Mutating a nanobody against KefG

The starting design is a 124-residue nanobody that sits against a strand and nearby helices of bacterial KefG, the glutathione-regulated potassium-efflux system ancillary protein. All structures and binding effects described here are computed, not measured.

Target sequence: MSFVLVVFVHPAVRRSRLNRSLRDAVRDLEGVRVHDLYETYPDFFIDVAAEQAVLREAGALVVQHPIYWYSCPALLKEWFDLVWQQGFAFGPGERALAGKPWVSAVSTGSQPGAYHPEGLHRFTLEEILRPFEATARLCGMTWQDPFVTHDAVGVSAEVVREIGQAYRRRLEALRDALKGP

Starting nanobody: QVQLVESGGGLVQAGGSLRLSCAASERTEDLWAMGWFRQAPGKEREFVAAIYFGGSYRDYADSVKGRFTISRDNNKNTISLQMNSLKPEDTAVYYCAALRISVYSRSSLDYRHWGQGTQVTVSS

Predicted starting complex, target first:
Amino acid sequence: MSFVLVVFVHPAVRRSRLNRSLRDAVRDLEGVRVHDLYETYPDFFIDVAAEQAVLREAGALVVQHPIYWYSCPALLKEWFDLVWQQGFAFGPGERALAGKPWVSAVSTGSQPGAYHPEGLHRFTLEEILRPFEATARLCGMTWQDPFVTHDAVGVSAEVVREIGQAYRRRLEALRDALKGP
Amino acid sequence: QVQLVESGGGLVQAGGSLRLSCAASERTEDLWAMGWFRQAPGKEREFVAAIYFGGSYRDYADSVKGRFTISRDNNKNTISLQMNSLKPEDTAVYYCAALRISVYSRSSLDYRHWGQGTQVTVSS
């Protein structure tokens, strides 16, 4: 039975109640494995063979991170650069990720309207995430609707828990789709 | 529990217009977002549009962008969907939905509050 791999990428997880709660909401879910990159590779020395092995076994990928500089934390980029090699992820060869769904699970501190041509960031969240969509499509993966959260100061513990339950439902649906008839 | 009631559906010729309304049992300021989904026979429910009340941000599916407009009415518990330049492929049951949680989503899985739906039929 295949599983949903959550690649969790947060350099300062203690400083994000929302991202921590999302991770914790799915950590005990059957058929879901959480892989914490910064916990595993705090020195950025990535074990490429081990990472490729877990990606081969996974049936679906969830990439969970905050939006940093309209993109992602540095270790996620390093992970792509080193692990997603020609012959493994794309190009001639194995294409180990082909056919697997990709969900981006991202958080932002910005208000809803900031990601708009007339807003602070000038570009939509869809446009911001397009490099990840392009990566997924190059590797033959199926790009799914992102799970995007607003990580506001002062959000209540109850709202954070409810967001966690919504995330859990998305991952349950993704896991259940892997089982097939 | 948020109750949602749609209205304004009907039969219209291609190229015509309809305006849907959705009344919520709570004020829109007490919600994060409201939106519209649609379901054609034999198809899955798909996203149409959403409005996020914290910044009046509006999101549209590519298939309706430029033709449909979502808005909040002054009565504080109603949203509307103005549908212009209607095409036969817009034929569906249209569902109003609401979010209490701070998620930006086009996925029906994230919406927990739903209306009963209103039929829109666009004839050739």
């Amino acid at each position: 039975m295949s599983f949903v791999l959550v690649v969790f990428v947060h350099p300062a997880v203690r400083r994000s109640r929302l991202n921590r709660s999302l991770r914790d909401a799915v950590r005990d879910l059957e058929g879901v494995r959480v892989h914490d990159l910064y916990e595993t590779y705090p020195d950025f020395f990535i074990d490429v063979a081990a990472e490729q092995a877990v990606l081969r076994e996974a049936g679906a990928l969830v990439v969970q991170h905050p939006i940093y500089w309209y993109s992602c934390p540095a270790l996620l980029k390093e992970w792509f650069d080193l692990v997603w090699q020609q012959g493994f992820a794309f190009g001639p060869g194995e294409r180990a990720l082909a056919g697997k769904p990709w969900v981006s699970a991202v958080s932002t501190g910005s208000q809803p309207g900031a990601y708009h041509p007339e807003g602070l960031h000038r570009f939509t969240l869809e446009e911001i995430l397009r490099p990840f969509e392009a990566t997924a499509r190059l590797c033959g993966m199926t790009w799914q609707d992102p799970f995007v959260t607003h990580d506001a100061v002062g959000v209540s513990a109850e709202v954070v828990r409810e967001i966690g339950q919504a995330y859990r439902r998305r991952l349950e649906a993704l896991r259940d789709a892997l089982k097939g008839p | 529990q948020v109750q949602l009631v749609e209205s304004g559906g009907g039969l219209v010729q291609a190229g015509g217009s309809l305006r849907l309304s959705c009344a919520a049992s709570e004020r829109t300021e007490d919600l994060w977002a409201m939106g519209w989904f649609r379901q054609a026979p034999g198809k899955e429910r798909e996203f149409v549009a959403a409005i996020y009340f914290g910044g009046s941000y509006r999101d549209y599916a590519d298939s309706v962008k430029g033709r449909f407009t979502i808005s909040r009415d002054n009565n504080k518990n109603t949203i509307s969907l103005q549908m212009n330049s209607l095409k036969p492929e817009d034929t569906a049951v249209y569902y109003c939905a609401a979010l209490r949680i701070s998620v930006y989503s086009r996925s029906s899985l994230d919406y927990r509050h739903w209306g009963q739906g209103t039929q829109v039929t666009v004839s050739s």

Numbering runs sequentially along each chain, not by an antibody scheme. The binder's CDR3 loop makes most of the contacts. Its S102 and Y104 form backbone hydrogen bonds with target strand residues H150 and V148, while I101 and V103 lie against target I163. Binder R106 and D110 form salt bridges with target E126 and R170, respectively. From CDR1 and CDR2, W32, Y52 and Y57 gather around target P112 and its neighbours. The baseline is the best design so far, and each new design is made from it and compared with it.

1. Q: Binder S102 pairs with the backbone of target H150, and binder R112 rests against the similarly charged target R169. What is the verdict on S102R with R112E? A: Unfavourable, with weaker predicted binding. The design has no reliable placement on the target, so contacts cannot explain the loss, and neither mutation can be blamed alone.

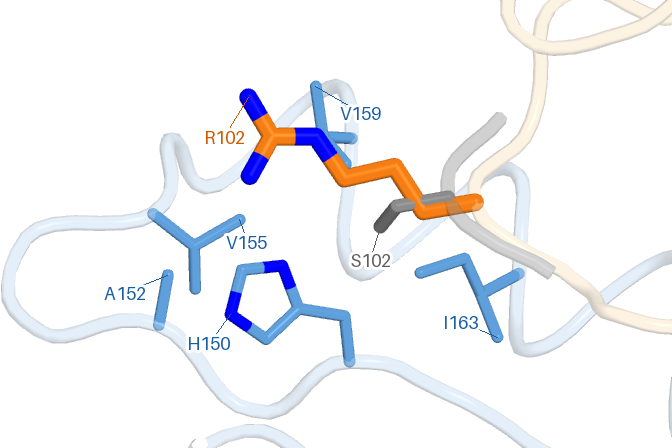
S102R is shown near target H150, V155 and V159, with the old side chain gray, the new one orange and target residues blue. Only one of the repeated predictions is pictured each time, with dashes for its possible hydrogen bonds; the text goes by what most predictions agree on, which may be fewer bonds.

2. Q: Binder V103 touches target F147 and I163, and binder S107 touches target R170. In which direction do V103I and S107N push binding? A: Upward, by prediction, and both join the baseline. I103 keeps the valine's partners and adds target T149, while N107 stays against R170 and hydrogen-bonds to target D145. Fuller hydrophobic packing, the amide's longer reach, or both may be responsible.

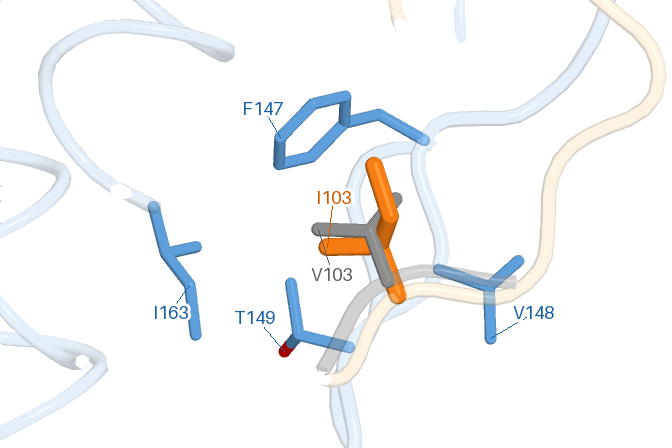
V103I is shown with target F147, T149 and I163.

3. Q: Binder G55 only grazes target G113. Would a G55D design lose grip on the target? A: Yes, its grip is expected to loosen. D55 finds no lasting partner, and the nanobody shifts. Binder Y52 and Y57 leave target P112, although new salt bridges form to target R169 and E162. Replacing the flexible glycine may alter how CDR2 sits.

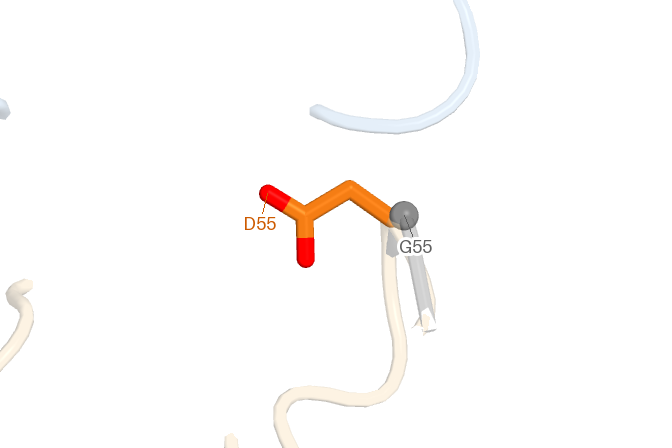
G55D is shown with the old binder laid onto the new pose and no target residue near enough to draw.

4. Q: Binder Y52 leans on target P112. After Y52T, does binding go down? A: Yes, predicted binding falls sharply. No dependable pose emerges. Aromatic rings stack well on proline, and threonine is probably too short to supply that contact.

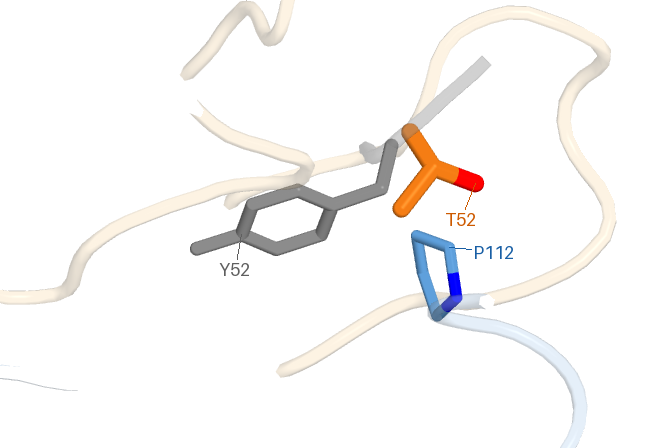
Y52T is shown beside target P112, with the variant laid onto the earlier pose.

5. Q: Binder G55 skims target G113, and binder Y57 lies against target P112 and H116. Do G55N and Y57A weaken or strengthen binding? A: Neither; modelled binding is about steady, and the baseline stays. A57 has no stable contact, but in a shifted pose N55 meets P112 and binder D110 gains a salt bridge to target R169. These gains may offset the losses, which include binder Y52's contact with P112.

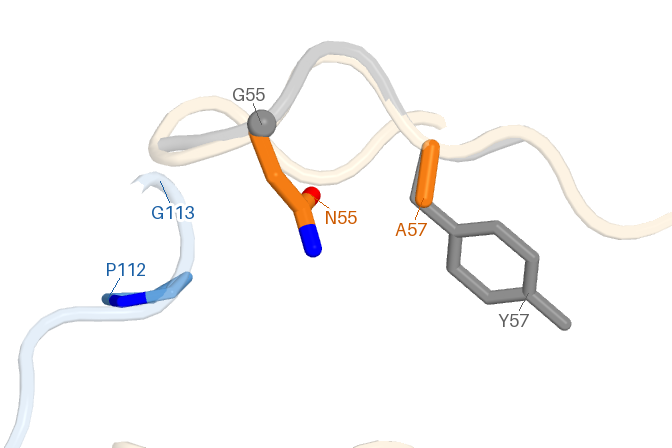
Y57A and G55N are shown near target P112 and G113, with the old binder laid onto the new pose.

6. Q: Binder G55 brushes target G113, while binder I103 nestles among target F147, T149 and I163. Which binds more strongly, the baseline or a design with G55Q and I103F? A: The baseline, by a wide predicted margin. The new design cannot be placed with confidence. A phenyl ring may be too bulky between the target's strand and helix, though G55Q could also contribute.

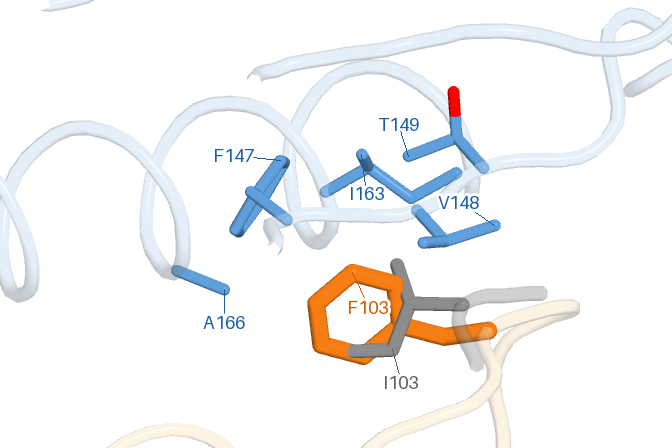
I103F is shown with target F147, T149, I163 and A166.

7. Q: Starting again from G55 near target G113 and I103 against target F147, T149 and I163, what is the verdict on G55Q with I103T? A: Very unfavourable, with much weaker computed binding. The pose is uncertain. Threonine branches like isoleucine but brings a hydroxyl to a largely hydrophobic patch, a plausible cost that cannot be separated from that of G55Q.

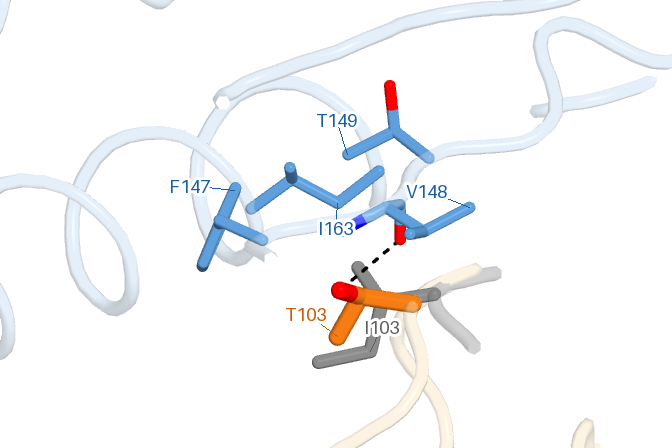
I103T is shown with target F147, T149 and I163.

8. Q: Binder G55 scarcely meets target G113, and binder R106 forms a salt bridge with target E126. In which direction do G55L and R106K push binding? A: Steeply downward, in the prediction. K106 pairs with target D145 instead, and L55 only skims target P112, Y115 and H116. The nanobody moves, and its Y52 and Y57 lose their hold on P112. The changed salt bridge and the displaced CDR2 may both matter.

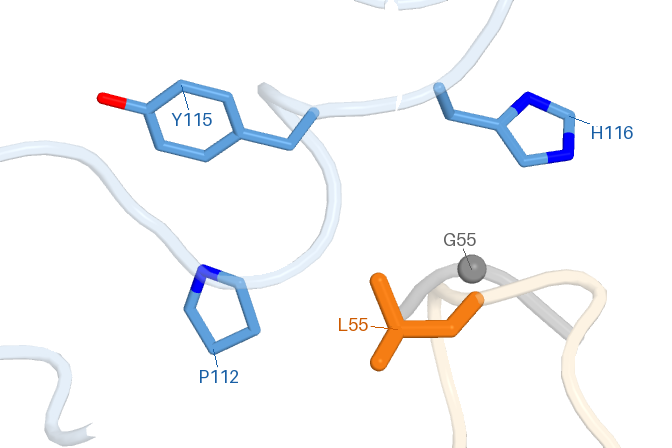
G55L is shown near target P112, Y115 and H116, with the old binder laid onto the new pose.

9. Q: Binder G54 lightly touches target Q111, and binder S102 hydrogen-bonds to the backbone of target H150. Would G54I with S102L loosen the grip? A: No, the predicted grip stays about the same, and neither mutation is kept. I54 settles against Q111. L102 retains the backbone pairing and contacts target H150 and V155, perhaps making up for the bond lost with serine's hydroxyl.

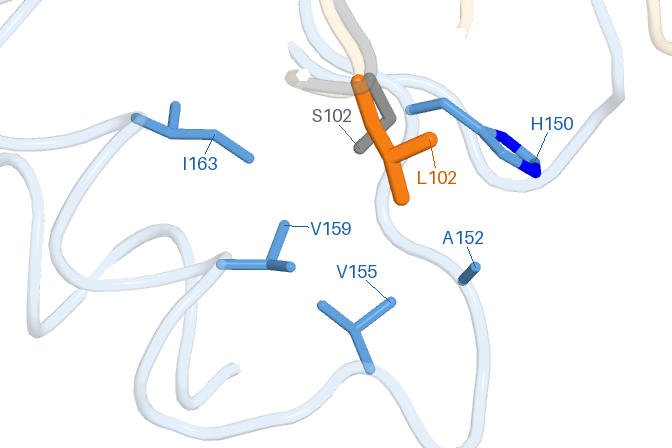
S102L is shown with target H150, V155 and V159.

10. Q: Binder I103 contacts target F147, T149 and I163, and binder R112 lies against target R169. After I103W and R112K, does binding go down? A: Yes, computed binding drops a long way. No trustworthy pose is found. Tryptophan probably overfills the space that isoleucine occupies, although the effect of the lysine, which keeps the positive charge, is not isolated.

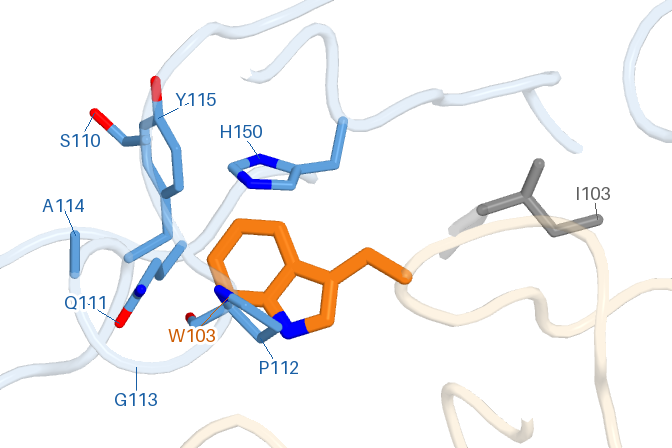
I103W is shown near target Q111, P112, Y115 and H150, with the variant laid onto the earlier pose.

11. Q: Binder Y57 touches target P112 and H116, and binder I101 touches target E162 and I163. Do Y57M and I101Y weaken or strengthen binding? A: They weaken it in the model. M57 keeps only P112. Y101 retains the isoleucine's partners, adds target A166 and hydrogen-bonds to target R169. With gains as well as a loss, the contacts do not clearly explain the decline.

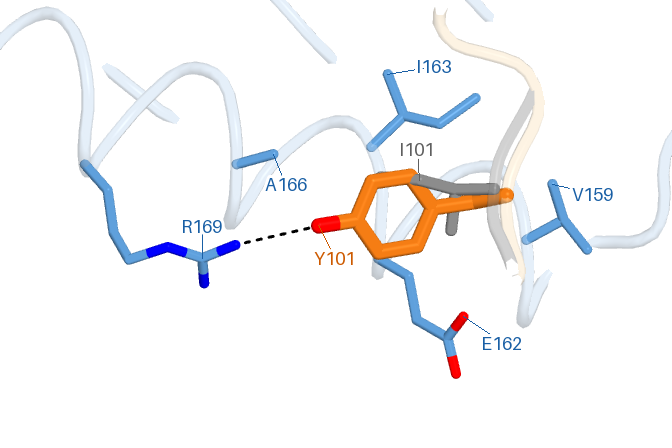
I101Y is shown with target E162, I163, A166 and R169.

12. Q: Binder S102 bonds to the backbone of target H150, while binder L109 just reaches target R169 and A173. Which binds more strongly, the baseline or a design with S102H and L109Y? A: The baseline is predicted to be far stronger. The design with the two new rings has no credible pose, leaving the cause unresolved.

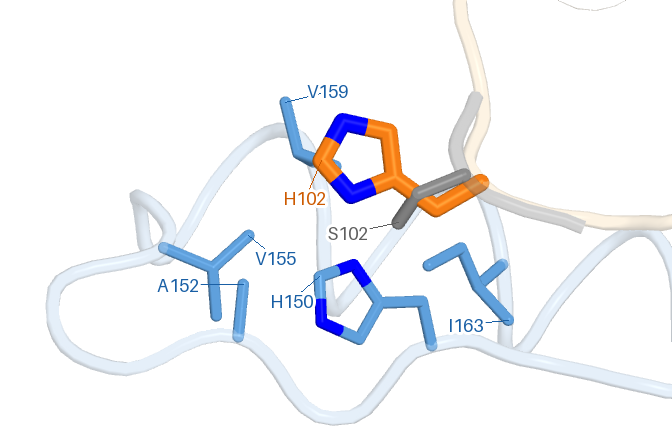
S102H is shown with target H150, V155 and V159.

13. Q: Binder Y104 contacts target P112, L125, V148 and H150, and hydrogen-bonds to the backbones of target S110 and V148. What is the verdict on Y104D? A: Neutral; predicted binding is essentially unchanged, and the baseline keeps tyrosine. D104 preserves the backbone pairing with V148, still touches V148 and H150, and gains a hydrogen bond to H150. That bond may compensate for the missing ring.

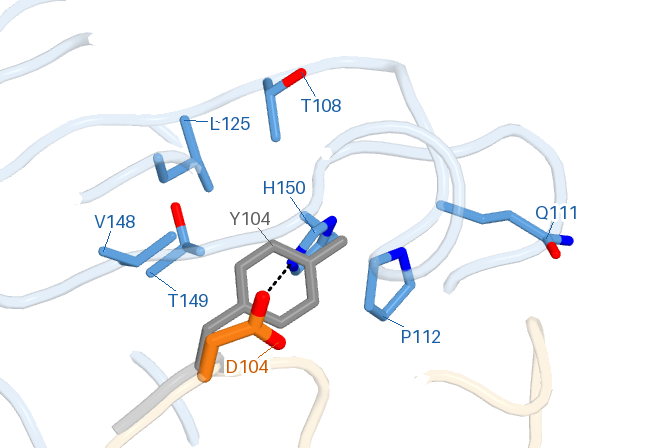
Y104D is shown with target P112, L125, V148 and H150.

14. Q: The same Y104 reaches from target V148 and H150 to S110, P112 and L125. In which direction does Y104K push binding? A: Downward, as modelled. K104 keeps only the backbone pairing with V148, the pose shifts, and binder R106 loses its salt bridge to target E126. Unlike aspartate, lysine seems to offer nothing locally in exchange for the ring.

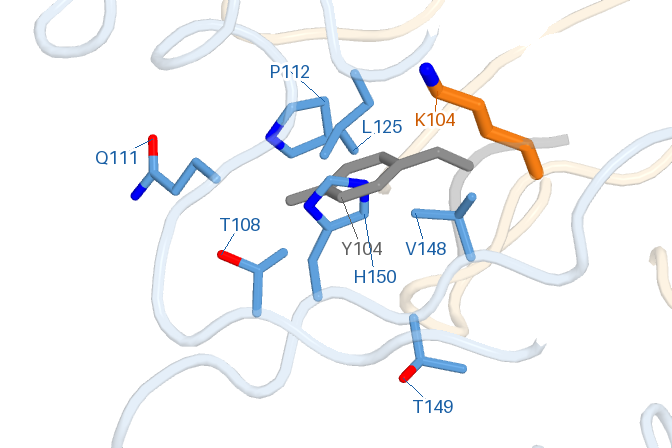
Y104K is shown with target P112, L125, V148 and H150.

15. Q: Binder I103 sits against target F147, T149 and I163, and binder N107 touches target R170 and hydrogen-bonds to target D145. Would a design with I103T and N107D lose grip? A: Yes, its expected grip is much looser. Without a reliable pose, the reasons are tentative: threonine offers less hydrophobic surface, and aspartate may repel D145.

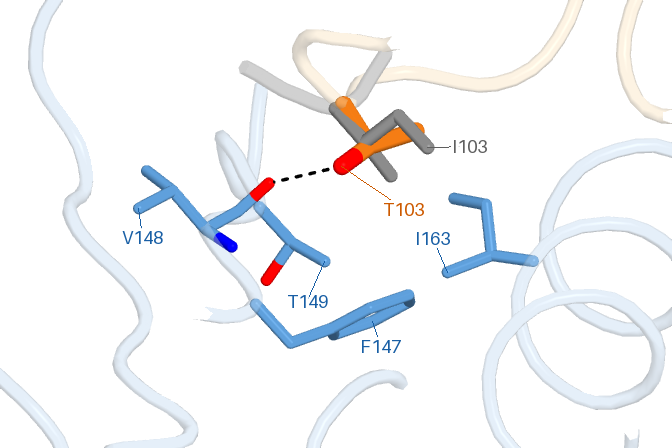
I103T is shown among target F147, V148, T149 and I163.

16. Q: Binder Y57 rests on target P112 and H116, and binder I101 on target E162 and I163. After Y57S and I101L, does binding go down? A: Yes, predicted binding falls greatly. The nanobody's position is unresolved. Leucine's different branching may fit the helix poorly. Losing the tyrosine could also matter, though Y57A is tolerated alongside G55N.

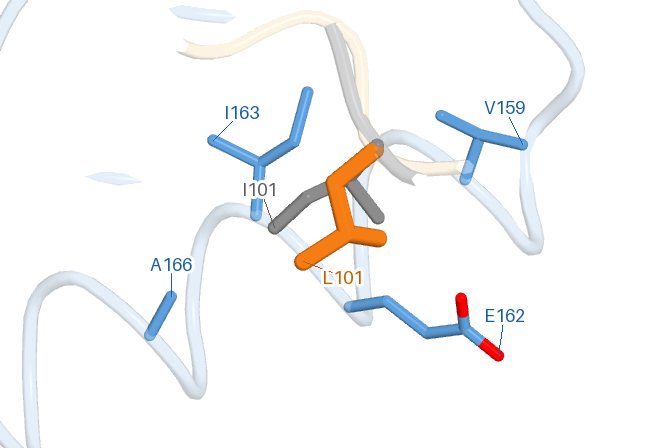
I101L is shown with target V159, E162, I163 and A166.

17. Q: Binder I101 contacts target E162 and I163, and binder R112 holds its positive charge beside target R169. Do I101V and R112D weaken or strengthen binding? A: They strengthen predicted binding, and both enter the baseline. V101 keeps those helix contacts and adds target V159, while D112 only grazes R169. Binder L109 gains a backbone hydrogen bond to R169, and binder I103 loses target T149. Relief of charge repulsion or a better fit for valine may help, but neither is isolated, and the earlier design containing R112E also reverses this charge yet fares worse.

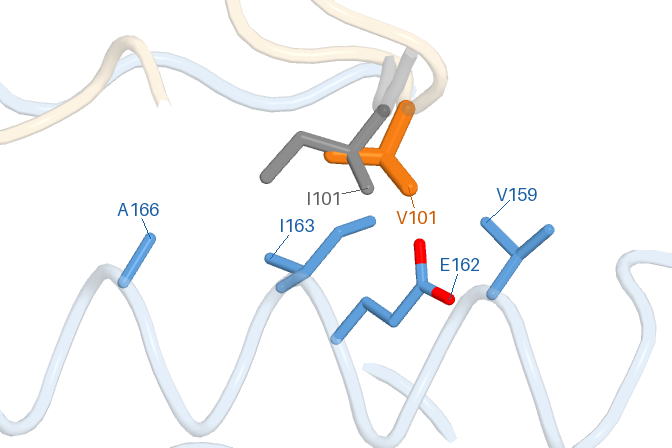
I101V is shown with target V159, E162, I163 and A166.

18. Q: Binder S102 hydrogen-bonds to the backbone of target H150 through both its backbone and its side chain. Which binds more strongly, the baseline or an S102R design? A: The S102R design is predicted to be stronger and becomes the baseline. R102 lies against target V159, perhaps using the hydrocarbon part of its side chain. The H150 bonds disappear, as do binder W32's contacts with target P112 and H150 and binder Y57's with target H116, so contacts alone do not explain the gain. Since S102R fares worse alongside R112E in the starting sequence, its value may depend on the surrounding residues.

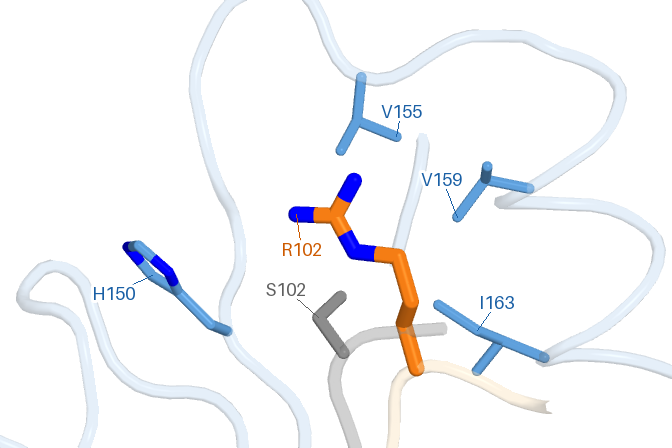
S102R is shown with target H150, V155, V159 and I163.

The best design overall carries I101V, S102R, V103I, S107N and R112D. It is predicted to bind far better than the start, with a confidently modelled interface.

Final nanobody: QVQLVESGGGLVQAGGSLRLSCAASERTEDLWAMGWFRQAPGKEREFVAAIYFGGSYRDYADSVKGRFTISRDNNKNTISLQMNSLKPEDTAVYYCAALRVRIYSRNSLDYDHWGQGTQVTVSS

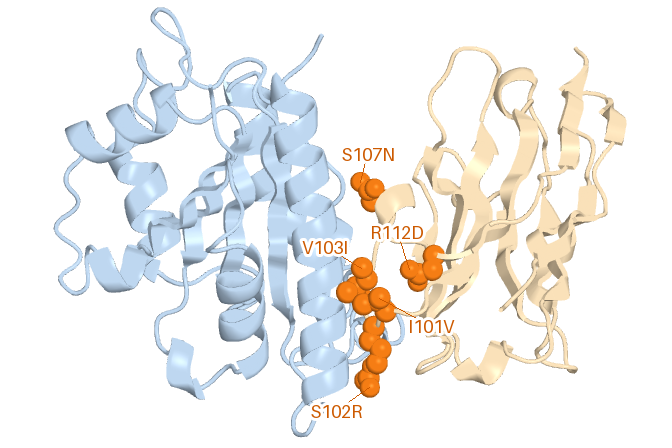
The final complex shows the target in pale blue, the binder in pale orange and the side chains that differ from the start as orange spheres.

The predictions favour a binder whose CDR3 covers target F147 and I163 with compact, branched hydrophobic side chains: valine at 101 and isoleucine at 103. Arginine at 102 suits this setting, reaching target V159. Binder position 104 pairs with the backbone of target V148 and accepts tyrosine or aspartate. Around this core, the favoured polar pairings are binder R106 with target E126, N107 with target D145, and D110 with target R170, with aspartate at binder position 112 near target R169. In CDR2, the predictions favour keeping Y52, G55 and Y57 near target P112.

They argue against Y52T, G55D and Y104K, each unfavourable alone. Aromatic residues or threonine at 103, leucine or tyrosine at 101, lysine at 106 and aspartate at 107 also look best avoided, although that evidence comes only from paired mutations.